User: What is the target, and where does the antibody sit on it?

Expert: It is a TusA family sulfurtransferase from Thiobacillus sp. The site spans a helix, the following loop and neighbouring beta strands. All structures and binding effects here are computed estimates that no experiment has tested.

User: These are the sequences, numbered sequentially along each chain rather than by an antibody scheme.

Target: MPFRPAIFLPPILRTKKALTGLAKGDTLAVVSTDPGSLKDMQAFCKQTGNELVASSANQGEFEFLIRKN

Starting Fv: VH: QVQLVQSGAEVKKPGASVKVSCKASGYTYKFVNMHWVRQAPGQGLEWMGTISLYDGKTNYAQKFQGRVSMTRDTSTSTVYMELSSLRYEDTAVYYCARHRAYYDNDTPFYLPNMLGYWGQGTLVTVSS VL: QSVLTQPASVSGSPGQSITISCTGTSSDVGNLNYVSWYQQHPGKAPKLMIYEDSKRPSGVSSRFSGSKSGNTASLTISGLQAEDEADYYCFSSGSGGIFVFGGGTKLTVL

A model of the two together, with the target as the first chain:
Amino acid sequence: MPFRPAIFLPPILRTKKALTGLAKGDTLAVVSTDPGSLKDMQAFCKQTGNELVASSANQGEFEFLIRKN
Amino acid sequence: QVQLVQSGAEVKKPGASVKVSCKASGYTYKFVNMHWVRQAPGQGLEWMGTISLYDGKTNYAQKFQGRVSMTRDTSTSTVYMELSSLRYEDTAVYYCARHRAYYDNDTPFYLPNMLGYWGQGTLVTVSS
Amino acid sequence: QSVLTQPASVSGSPGQSITISCTGTSSDVGNLNYVSWYQQHPGKAPKLMIYEDSKRPSGVSSRFSGSKSGNTASLTISGLQAEDEADYYCFSSGSGGIFVFGGGTKLTVL
């Protein structure tokens, strides 16, 4: 299994933690510079049942808007 | 770095409407909400609602449903709060506020109730 | 749906510590919902002091600390100073994208 520990996704772990203290219907915005983060955030939201409301890429920054369900 | 500048004080009669503006100076991040909060003289802070800068979706406190309307103009980085059918108890200072980023290992996160930027407030006086 | 309950007033002497409570009654605020705290001096806009229950933004003195247990959040101010005399508000979210402030607490420094 190919791991990339140096770039492997601190934003997902922090996103998971941040969501635990939000109320249902709250939104969280996250900006990442890791190009793998789109796929991981999509998978994370699907696996956890939260909604990826929007995502975008802008000059090496990957932005996500997540709604807690 | 972000500064919120609100429109000036207003005097209105009962039954009228007021529209308060809040302009963000500096960089506008599309995935944040603007909150509106009011404070009657000698009273506490009262949350009125939010508008999403991304899609314009609004959430209003039940107390204001039917009387409040929040809109945005993305071309001017300005949001508006309109309160109709004004009553004497609507006399208050009206604030806009928005959440600010915190950084976790250089990654910015925007928490929905982390209101780090506030406008200067707009006094609305309802009198006959 | 529920109001966040704060004491109406608290007081302390310079150098002492005080704690301001914020209790949710029927909302999610006292379980897992994050609480933020605001300081407001007369005639000024509120200032963010604590977010995510216990974290301080940069520029806020380490004399301010926050905690949460069950459905009660607490703001503790140690080493009280005259400039700490202000109103303090807790803030949290409820279901459906709504938010609520506590009723506010007036801190007097004697």

What happens with VH Asp104Tyr + VL Gly30Arg + VL Gly97Asn? Asp104, in CDR-H3, forms a salt bridge with Arg14 on the target helix. Gly30 has no steady contact, and Gly97 grazes the target's Lys24, Gly25 and Asp26.

Expert: The variant ranks better and becomes the baseline. VH Tyr104 gives up the salt bridge but still packs against target Arg14, while VL Arg30 makes no lasting contact and VL Asn97 only brushes the target. An aromatic ring may suit arginine's flat, charged end, though the three substitutions share the credit.

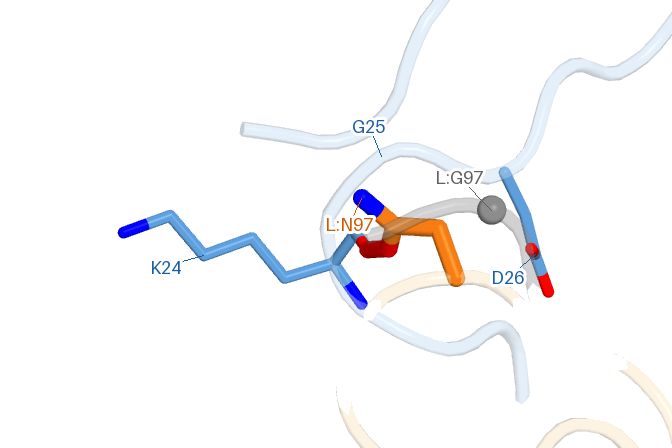
VL Gly97Asn near target Lys24, Gly25 and Asp26, with the old residue gray, the new one orange and the target blue. Each close-up shows one of several predicted models, with close polar atoms joined by dashes; some don't hold up in repeat predictions, and the text doesn't count them.

User: How about VH Phe31Trp + VH Phe109Gln? Phe31, in CDR-H1, lies on the target's sheet at Ala54, Ser55 and Glu63 through Leu65. Phe109, in CDR-H3, sits between helix and strand, against target Arg14, Thr15, Leu28 and Val30.

Expert: The modelled interaction gets weaker. VH Trp31 keeps its sheet contacts and adds target Ser56. VH Gln109 hydrogen-bonds to target Arg14 but leaves Thr15 and Leu28, and VH Tyr102 loses its bond to Arg14. A polar amide probably fills this largely hydrophobic groove poorly.

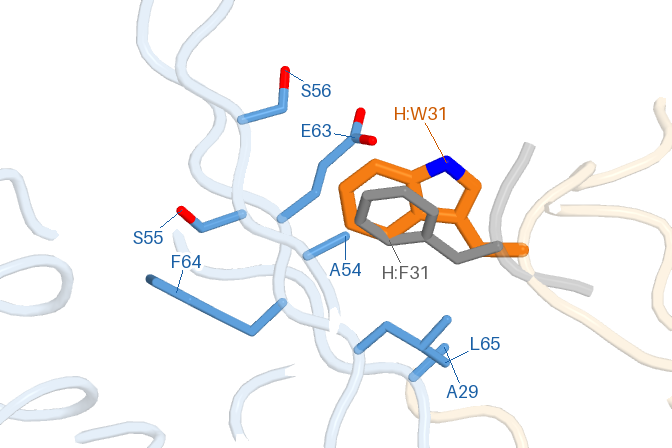
VH Phe31Trp with target Ala54, Ser56, Glu63 and Leu65.

User: And VH Phe109Val + VH Tyr110Leu? Phe109 occupies that groove, and Tyr110 rests on target Ala29, pairing with it backbone to backbone.

Expert: This pair underperforms in silico. VH Leu110 preserves both contacts, but VH Val109 no longer reaches target Thr15 or Val30, and VH Tyr102 and Tyr104 come off Arg14. The groove seems to need bulk as well as hydrophobicity.

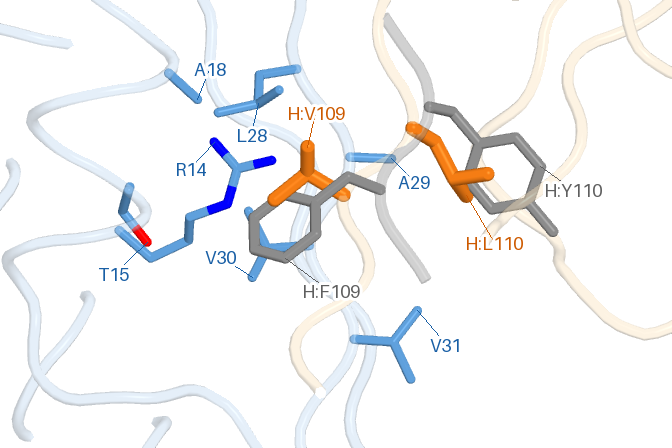
VH Phe109Val + VH Tyr110Leu with target Arg14, Leu28, Ala29 and Val30.

User: What about VH Tyr29Gln + VH Pro112Val? Tyr29 covers target Val31 and Glu63, and Pro112 nestles against target Leu22 and Asp26.

Expert: It ranks far worse. VH Gln29 retains only target Glu63, and VH Val112 loses both partners, just skimming Thr27. Proline restricts the backbone, so removing it may also loosen CDR-H3, but either substitution could be responsible.

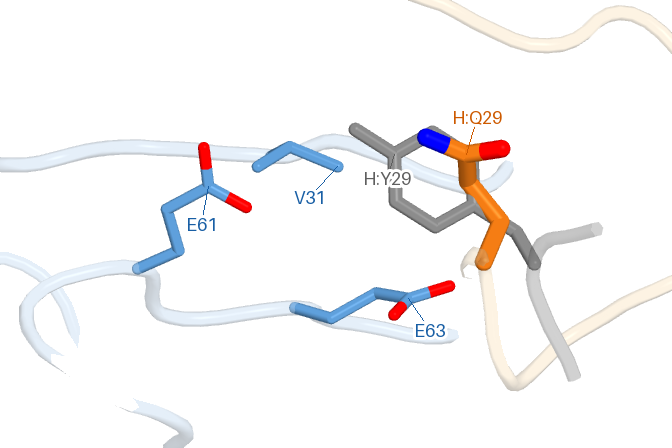
VH Tyr29Gln with target Val31, Glu61 and Glu63.

User: Take VH Phe31Val + VL Lys55Tyr + VL Gly94Arg. Phe31 lies on the sheet, Lys55 is near the like-charged target Arg14, and Gly94 grazes target Ala23.

Expert: The ranking is essentially unchanged, so the baseline stays. VH Val31 covers a smaller patch, at target Ala29, Glu63 and Leu65. VL Tyr55 and Arg94 only brush target Lys17 and Ala23, respectively. Relief of charge repulsion might offset the lost packing.

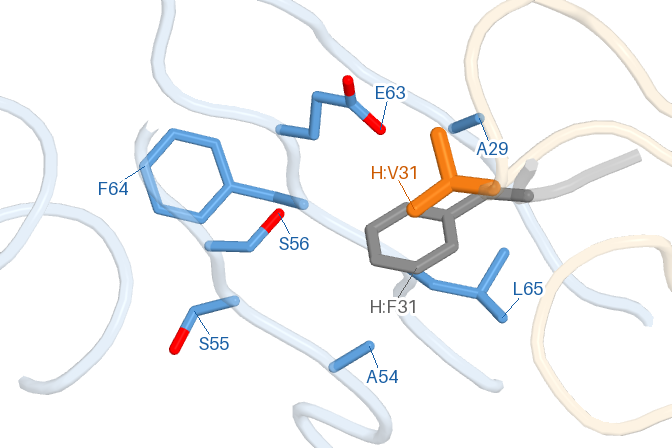
VH Phe31Val with target Ala29, Ala54, Glu63 and Leu65.

User: What of VH Phe31Ile + VH Tyr102Arg + VL Phe99Val? Phe31 has its sheet contacts, Tyr102 packs against and hydrogen-bonds to target Arg14, and Phe99 lightly touches target Asp26.

Expert: The variant is predicted to bind far worse, and its placement is too uncertain to read contacts from. Putting a positive charge beside target Arg14 is a plausible cause, especially as other aliphatic replacement at VH 31 has been tolerated.

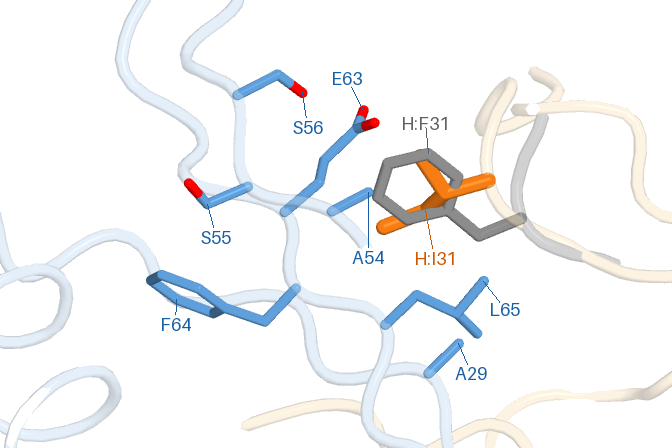
VH Phe31Ile with target Ala54, Glu63, Phe64 and Leu65.

User: How does VH Tyr29Asn + VH Pro108Leu fare? Tyr29 lies on target Val31 and Glu63, while Pro108 packs against that valine and shares a backbone hydrogen bond with it.

Expert: It outperforms the baseline in silico and replaces it. VH Leu108 keeps both interactions with target Val31, VH Asn29 barely reaches the target, and VH Tyr54 regains a contact with target Leu65. Leucine may fit the valine better or let the backbone pair more comfortably, but the contacts do not clearly explain the gain.

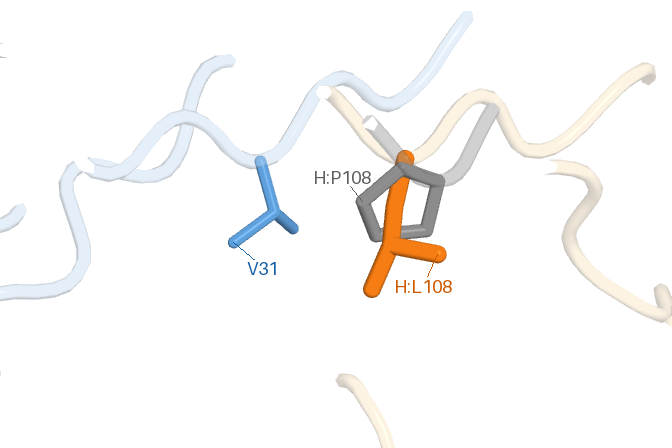
VH Pro108Leu with target Val31.

User: Consider VH Lys30Thr + VH Tyr104Asp + VH Tyr110Phe. Lys30 has no stable contact in this baseline, Tyr104 leans on target Arg14, and Tyr110 pairs with target Ala29.

Expert: That combination ranks worse. VH Thr30 makes no steady contact either, and VH Phe110 behaves like the tyrosine. VH Asp104 contacts target Arg14, including through a backbone hydrogen bond, but VH Tyr102 and VL Glu52 both let go of that arginine. Disruption of this cluster is the likeliest cost.

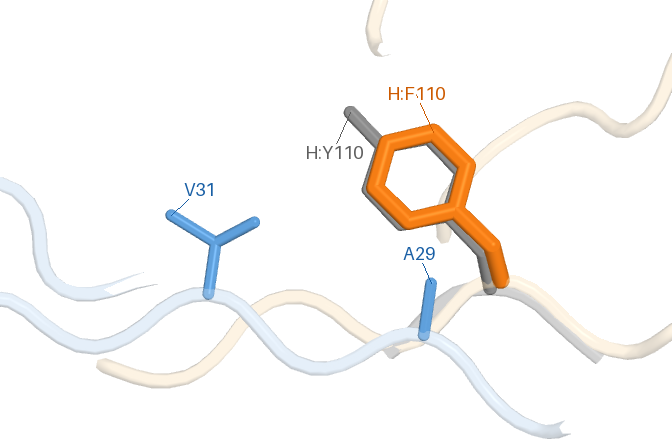
VH Tyr110Phe with target Ala29 and Val31.

User: And VH Tyr104Leu + VL Lys55Arg + VL Ser95Leu? Tyr104 and Lys55 are both by target Arg14, and Ser95 skims target Ala23 and Lys24.

Expert: Predicted binding is worse. VH Leu104 still packs against target Arg14, VL Arg55 keeps a like charge nearby, and VL Leu95 has no lasting contact. Leucine cannot stack on arginine as a ring can, which could explain the drop.

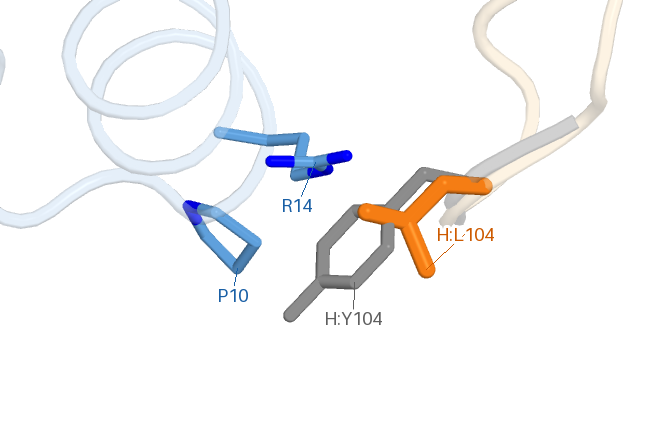
VH Tyr104Leu with target Pro10 and Arg14.

User: What does VH Asn33Tyr + VH Tyr102Pro + VH Tyr110Phe do? Asn33 grazes target Thr27, Tyr102 holds target Arg14, and Tyr110 sits on target Ala29.

Expert: The modelled interaction gets much weaker. VH Tyr33 gains a hydrogen bond to target Thr27, and VH Phe110 adds Val31. However, VH Pro102 disengages, and VH Tyr104, Leu108 and Pro112 each lose packing. The spread of losses suggests that CDR-H3 is displaced, perhaps by the proline or the bulkier Tyr33.

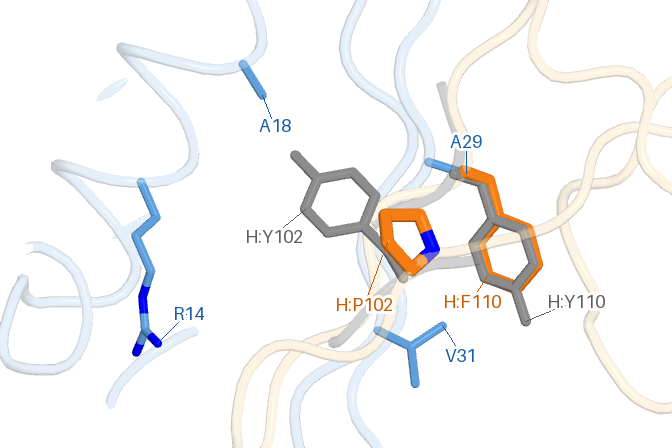
VH Tyr102Pro + VH Tyr110Phe with target Arg14, Ala29 and Val31.

User: How about VH Phe31Leu + VH Tyr54Met + VL Glu52Gln? Phe31 lies on the sheet, Tyr54 touches target Ala54 and Leu65, and Glu52 forms a salt bridge with target Arg14.

Expert: It ranks about level, and the baseline is kept. VH Leu31 and Met54 stay on target Leu65 but leave Ala54. The salt bridge disappears, as do VH Tyr102's contacts with target Arg14, while VL Tyr34 gains hydrogen bonds to target Ala18 and Thr20. These may compensate, so losing contacts at Arg14 need not always be costly.

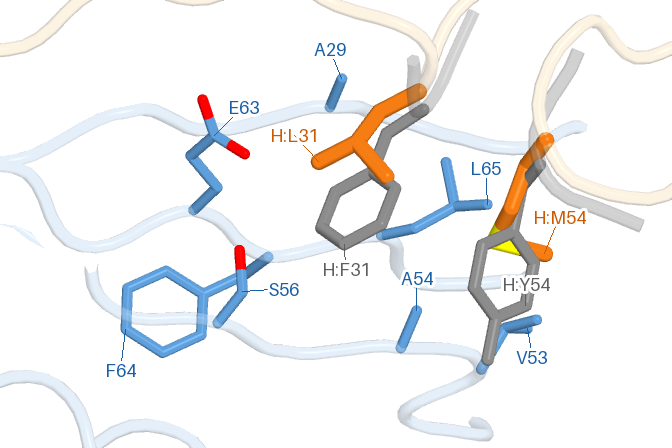
VH Phe31Leu + VH Tyr54Met with target Ala54, Glu63 and Leu65.

User: What about VL Asn33Leu + VL Ser93Tyr + VL Gly94Phe? Along the target loop, Asn33 packs against Ala23, Gly94 brushes it, and Ser93 hydrogen-bonds to the adjacent Asp26.

Expert: This variant underperforms badly in silico. VL Leu33 adds target Gly21, VL Tyr93 keeps the hydrogen bond and adds target Leu22 and Ala23, and VL Phe94 finds no steady partner. Those contacts do not explain the decline, though larger side chains might strain the light-chain loops.

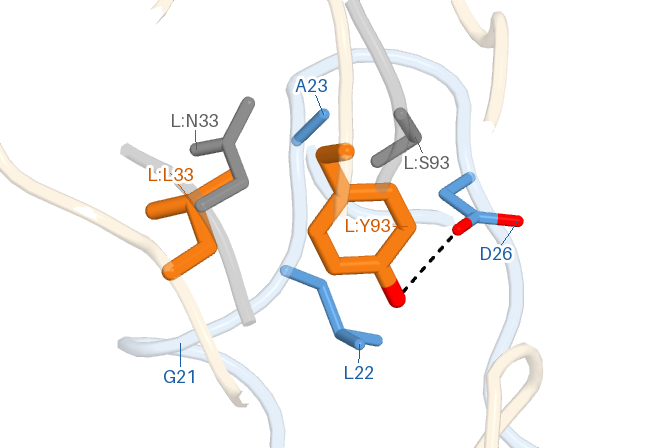
VL Asn33Leu + VL Ser93Tyr with target Gly21, Leu22, Ala23 and Asp26.

User: And VH Leu108Thr + VH Tyr110Asp + VL Tyr34His? Leu108 and Tyr110 pair with the target strand at Val31 and Ala29. Tyr34 packs on target Ala18 and Gly21 and hydrogen-bonds to the backbones of Lys17 and Gly21.

Expert: It ranks far worse, with no reliable binding geometry. All three substitutions put smaller, more polar side chains against nonpolar surface, which probably sacrifices packing, though their effects cannot be separated.

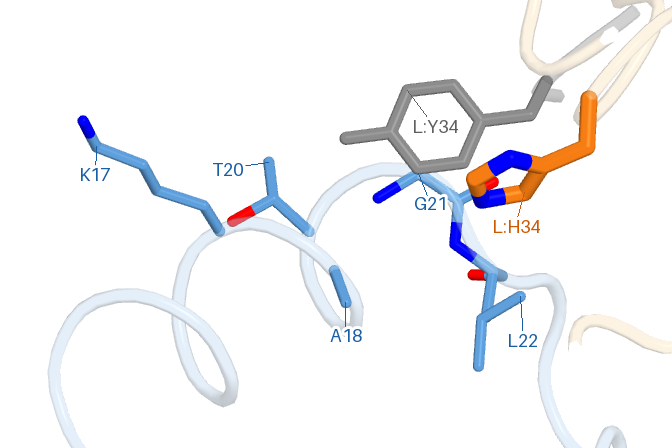
VL Tyr34His with target Lys17, Ala18 and Gly21.

User: Take VH Tyr110Arg + VH Pro112Ala + VL Gly96Pro. Tyr110 rests on target Ala29, Pro112 on target Leu22 and Asp26, and Gly96 just reaches target Lys24.

Expert: It is predicted to bind much worse. VH Arg110 keeps the backbone bond but loses the packing, and VH Ala112 only skims target Asp26 and Thr27. VL Pro96 packs on target Lys24 and VL Asn97 gains hydrogen bonds, but apparently these cannot replace the nonpolar contacts of CDR-H3.

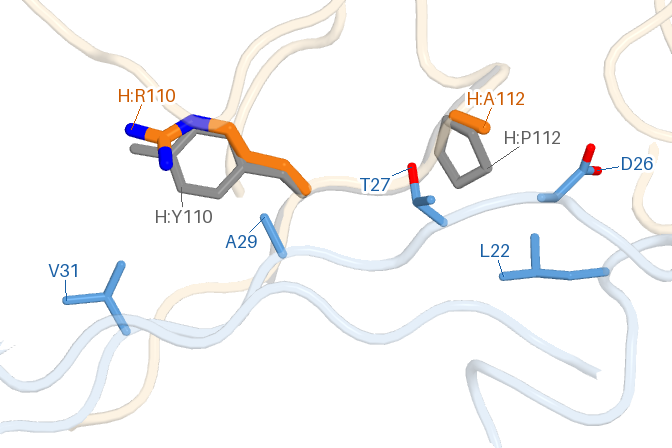
VH Tyr110Arg + VH Pro112Ala with target Leu22, Asp26 and Ala29.

User: What happens with VH Asn29Tyr + VH Tyr110Phe + VL Lys55Glu? Asn29 grazes target Ala29, Val31 and Glu63, Tyr110 pairs with target Ala29, and Lys55 is near target Arg14.

Expert: The modelled interaction gets stronger, making this the baseline. The restored VH Tyr29 packs on target Val31, Glu61 and Glu63 and hydrogen-bonds to Glu61. VH Phe110 keeps the tyrosine's contacts, and VL Glu55 brushes target Lys17. The added packing and the removal of a repulsive charge may both help. Since Phe110 also appears in poorer variants, its own contribution is unclear.

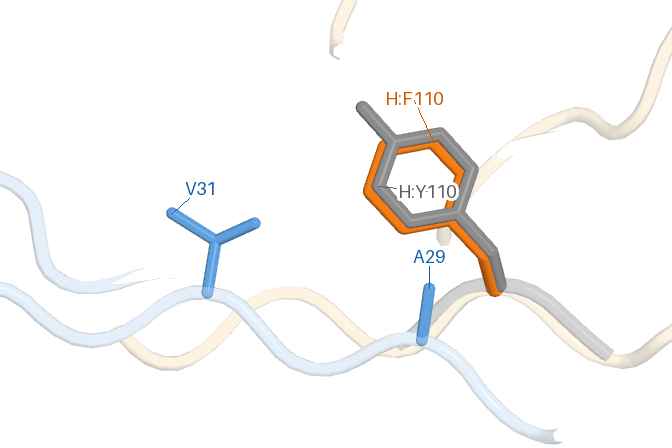
VH Tyr110Phe with target Ala29 and Val31.

User: How does VH Tyr102Pro + VH Met114Ala + VL Ser95Gly compare? Tyr102 holds target Arg14, Met114 has no steady target contact, and Ser95 skims target Ala23, Lys24 and Asp26.

Expert: It ranks worse. VH Pro102 again loses the arginine, VH Ala114 remains out of contact, and VL Gly95 changes little. VH Tyr104 also leaves target Pro10, and VH Leu111 leaves Ala18, suggesting that CDR-H3 sits less well against the helix.

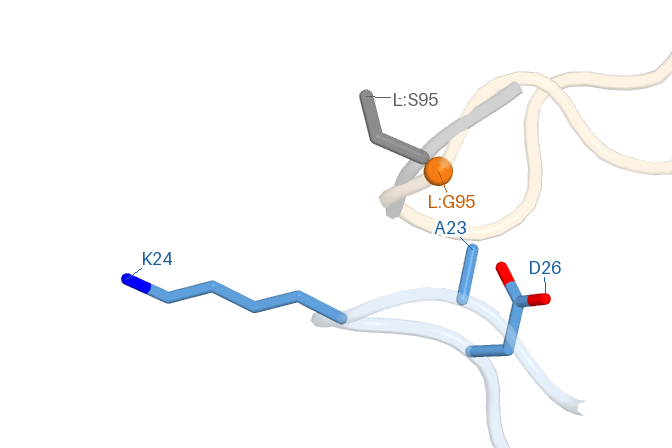
VL Ser95Gly with target Ala23, Lys24 and Asp26.

User: Which design is best overall?

Expert: The one carrying VH Asp104Tyr + VH Pro108Leu + VH Tyr110Phe + VL Gly30Arg + VL Lys55Glu + VL Gly97Asn. It ranks far better than the start, with a confidently predicted interface.

Its sequences are: VH: QVQLVQSGAEVKKPGASVKVSCKASGYTYKFVNMHWVRQAPGQGLEWMGTISLYDGKTNYAQKFQGRVSMTRDTSTSTVYMELSSLRYEDTAVYYCARHRAYYYNDTLFFLPNMLGYWGQGTLVTVSS VL: QSVLTQPASVSGSPGQSITISCTGTSSDVRNLNYVSWYQQHPGKAPKLMIYEDSERPSGVSSRFSGSKSGNTASLTISGLQAEDEADYYCFSSGSGNIFVFGGGTKLTVL

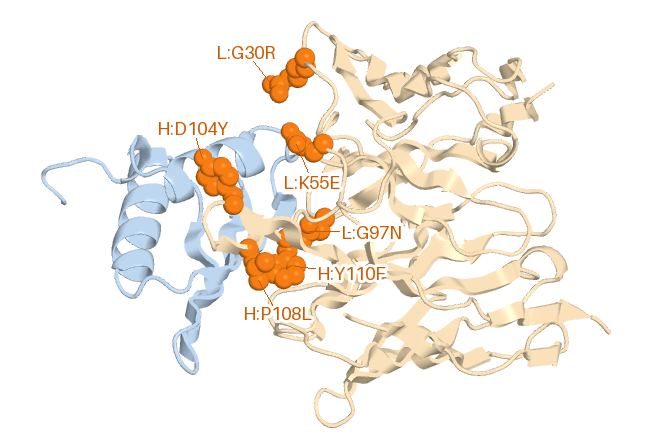
The whole final complex, with the target pale blue, the binder pale orange and side chains that differ from the start as orange spheres.

User: What does this target want from a binder?

Expert: The predictions favor a CDR-H3 that pairs with the target strand at Ala29 and Val31, using hydrophobic residues at VH 108 and 110. They favor phenylalanine at VH 109 in the groove and proline at VH 112 against target Leu22. Around target Arg14, they favor tyrosines at VH 102 and 104 and no added positive charge.

The best design also keeps VL Tyr34 on the helix end, VL Ser93 bonded to target Asp26, and VH Tyr29 and Phe31 on the sheet, although those last two can be smaller in some combinations.

The predictions argue against shrinking VH 109, charging VH 110, replacing VH Tyr102 or Pro112, and loading the light chain with bulky residues beside the target loop. Because every variant combines substitutions, these preferences remain inferences.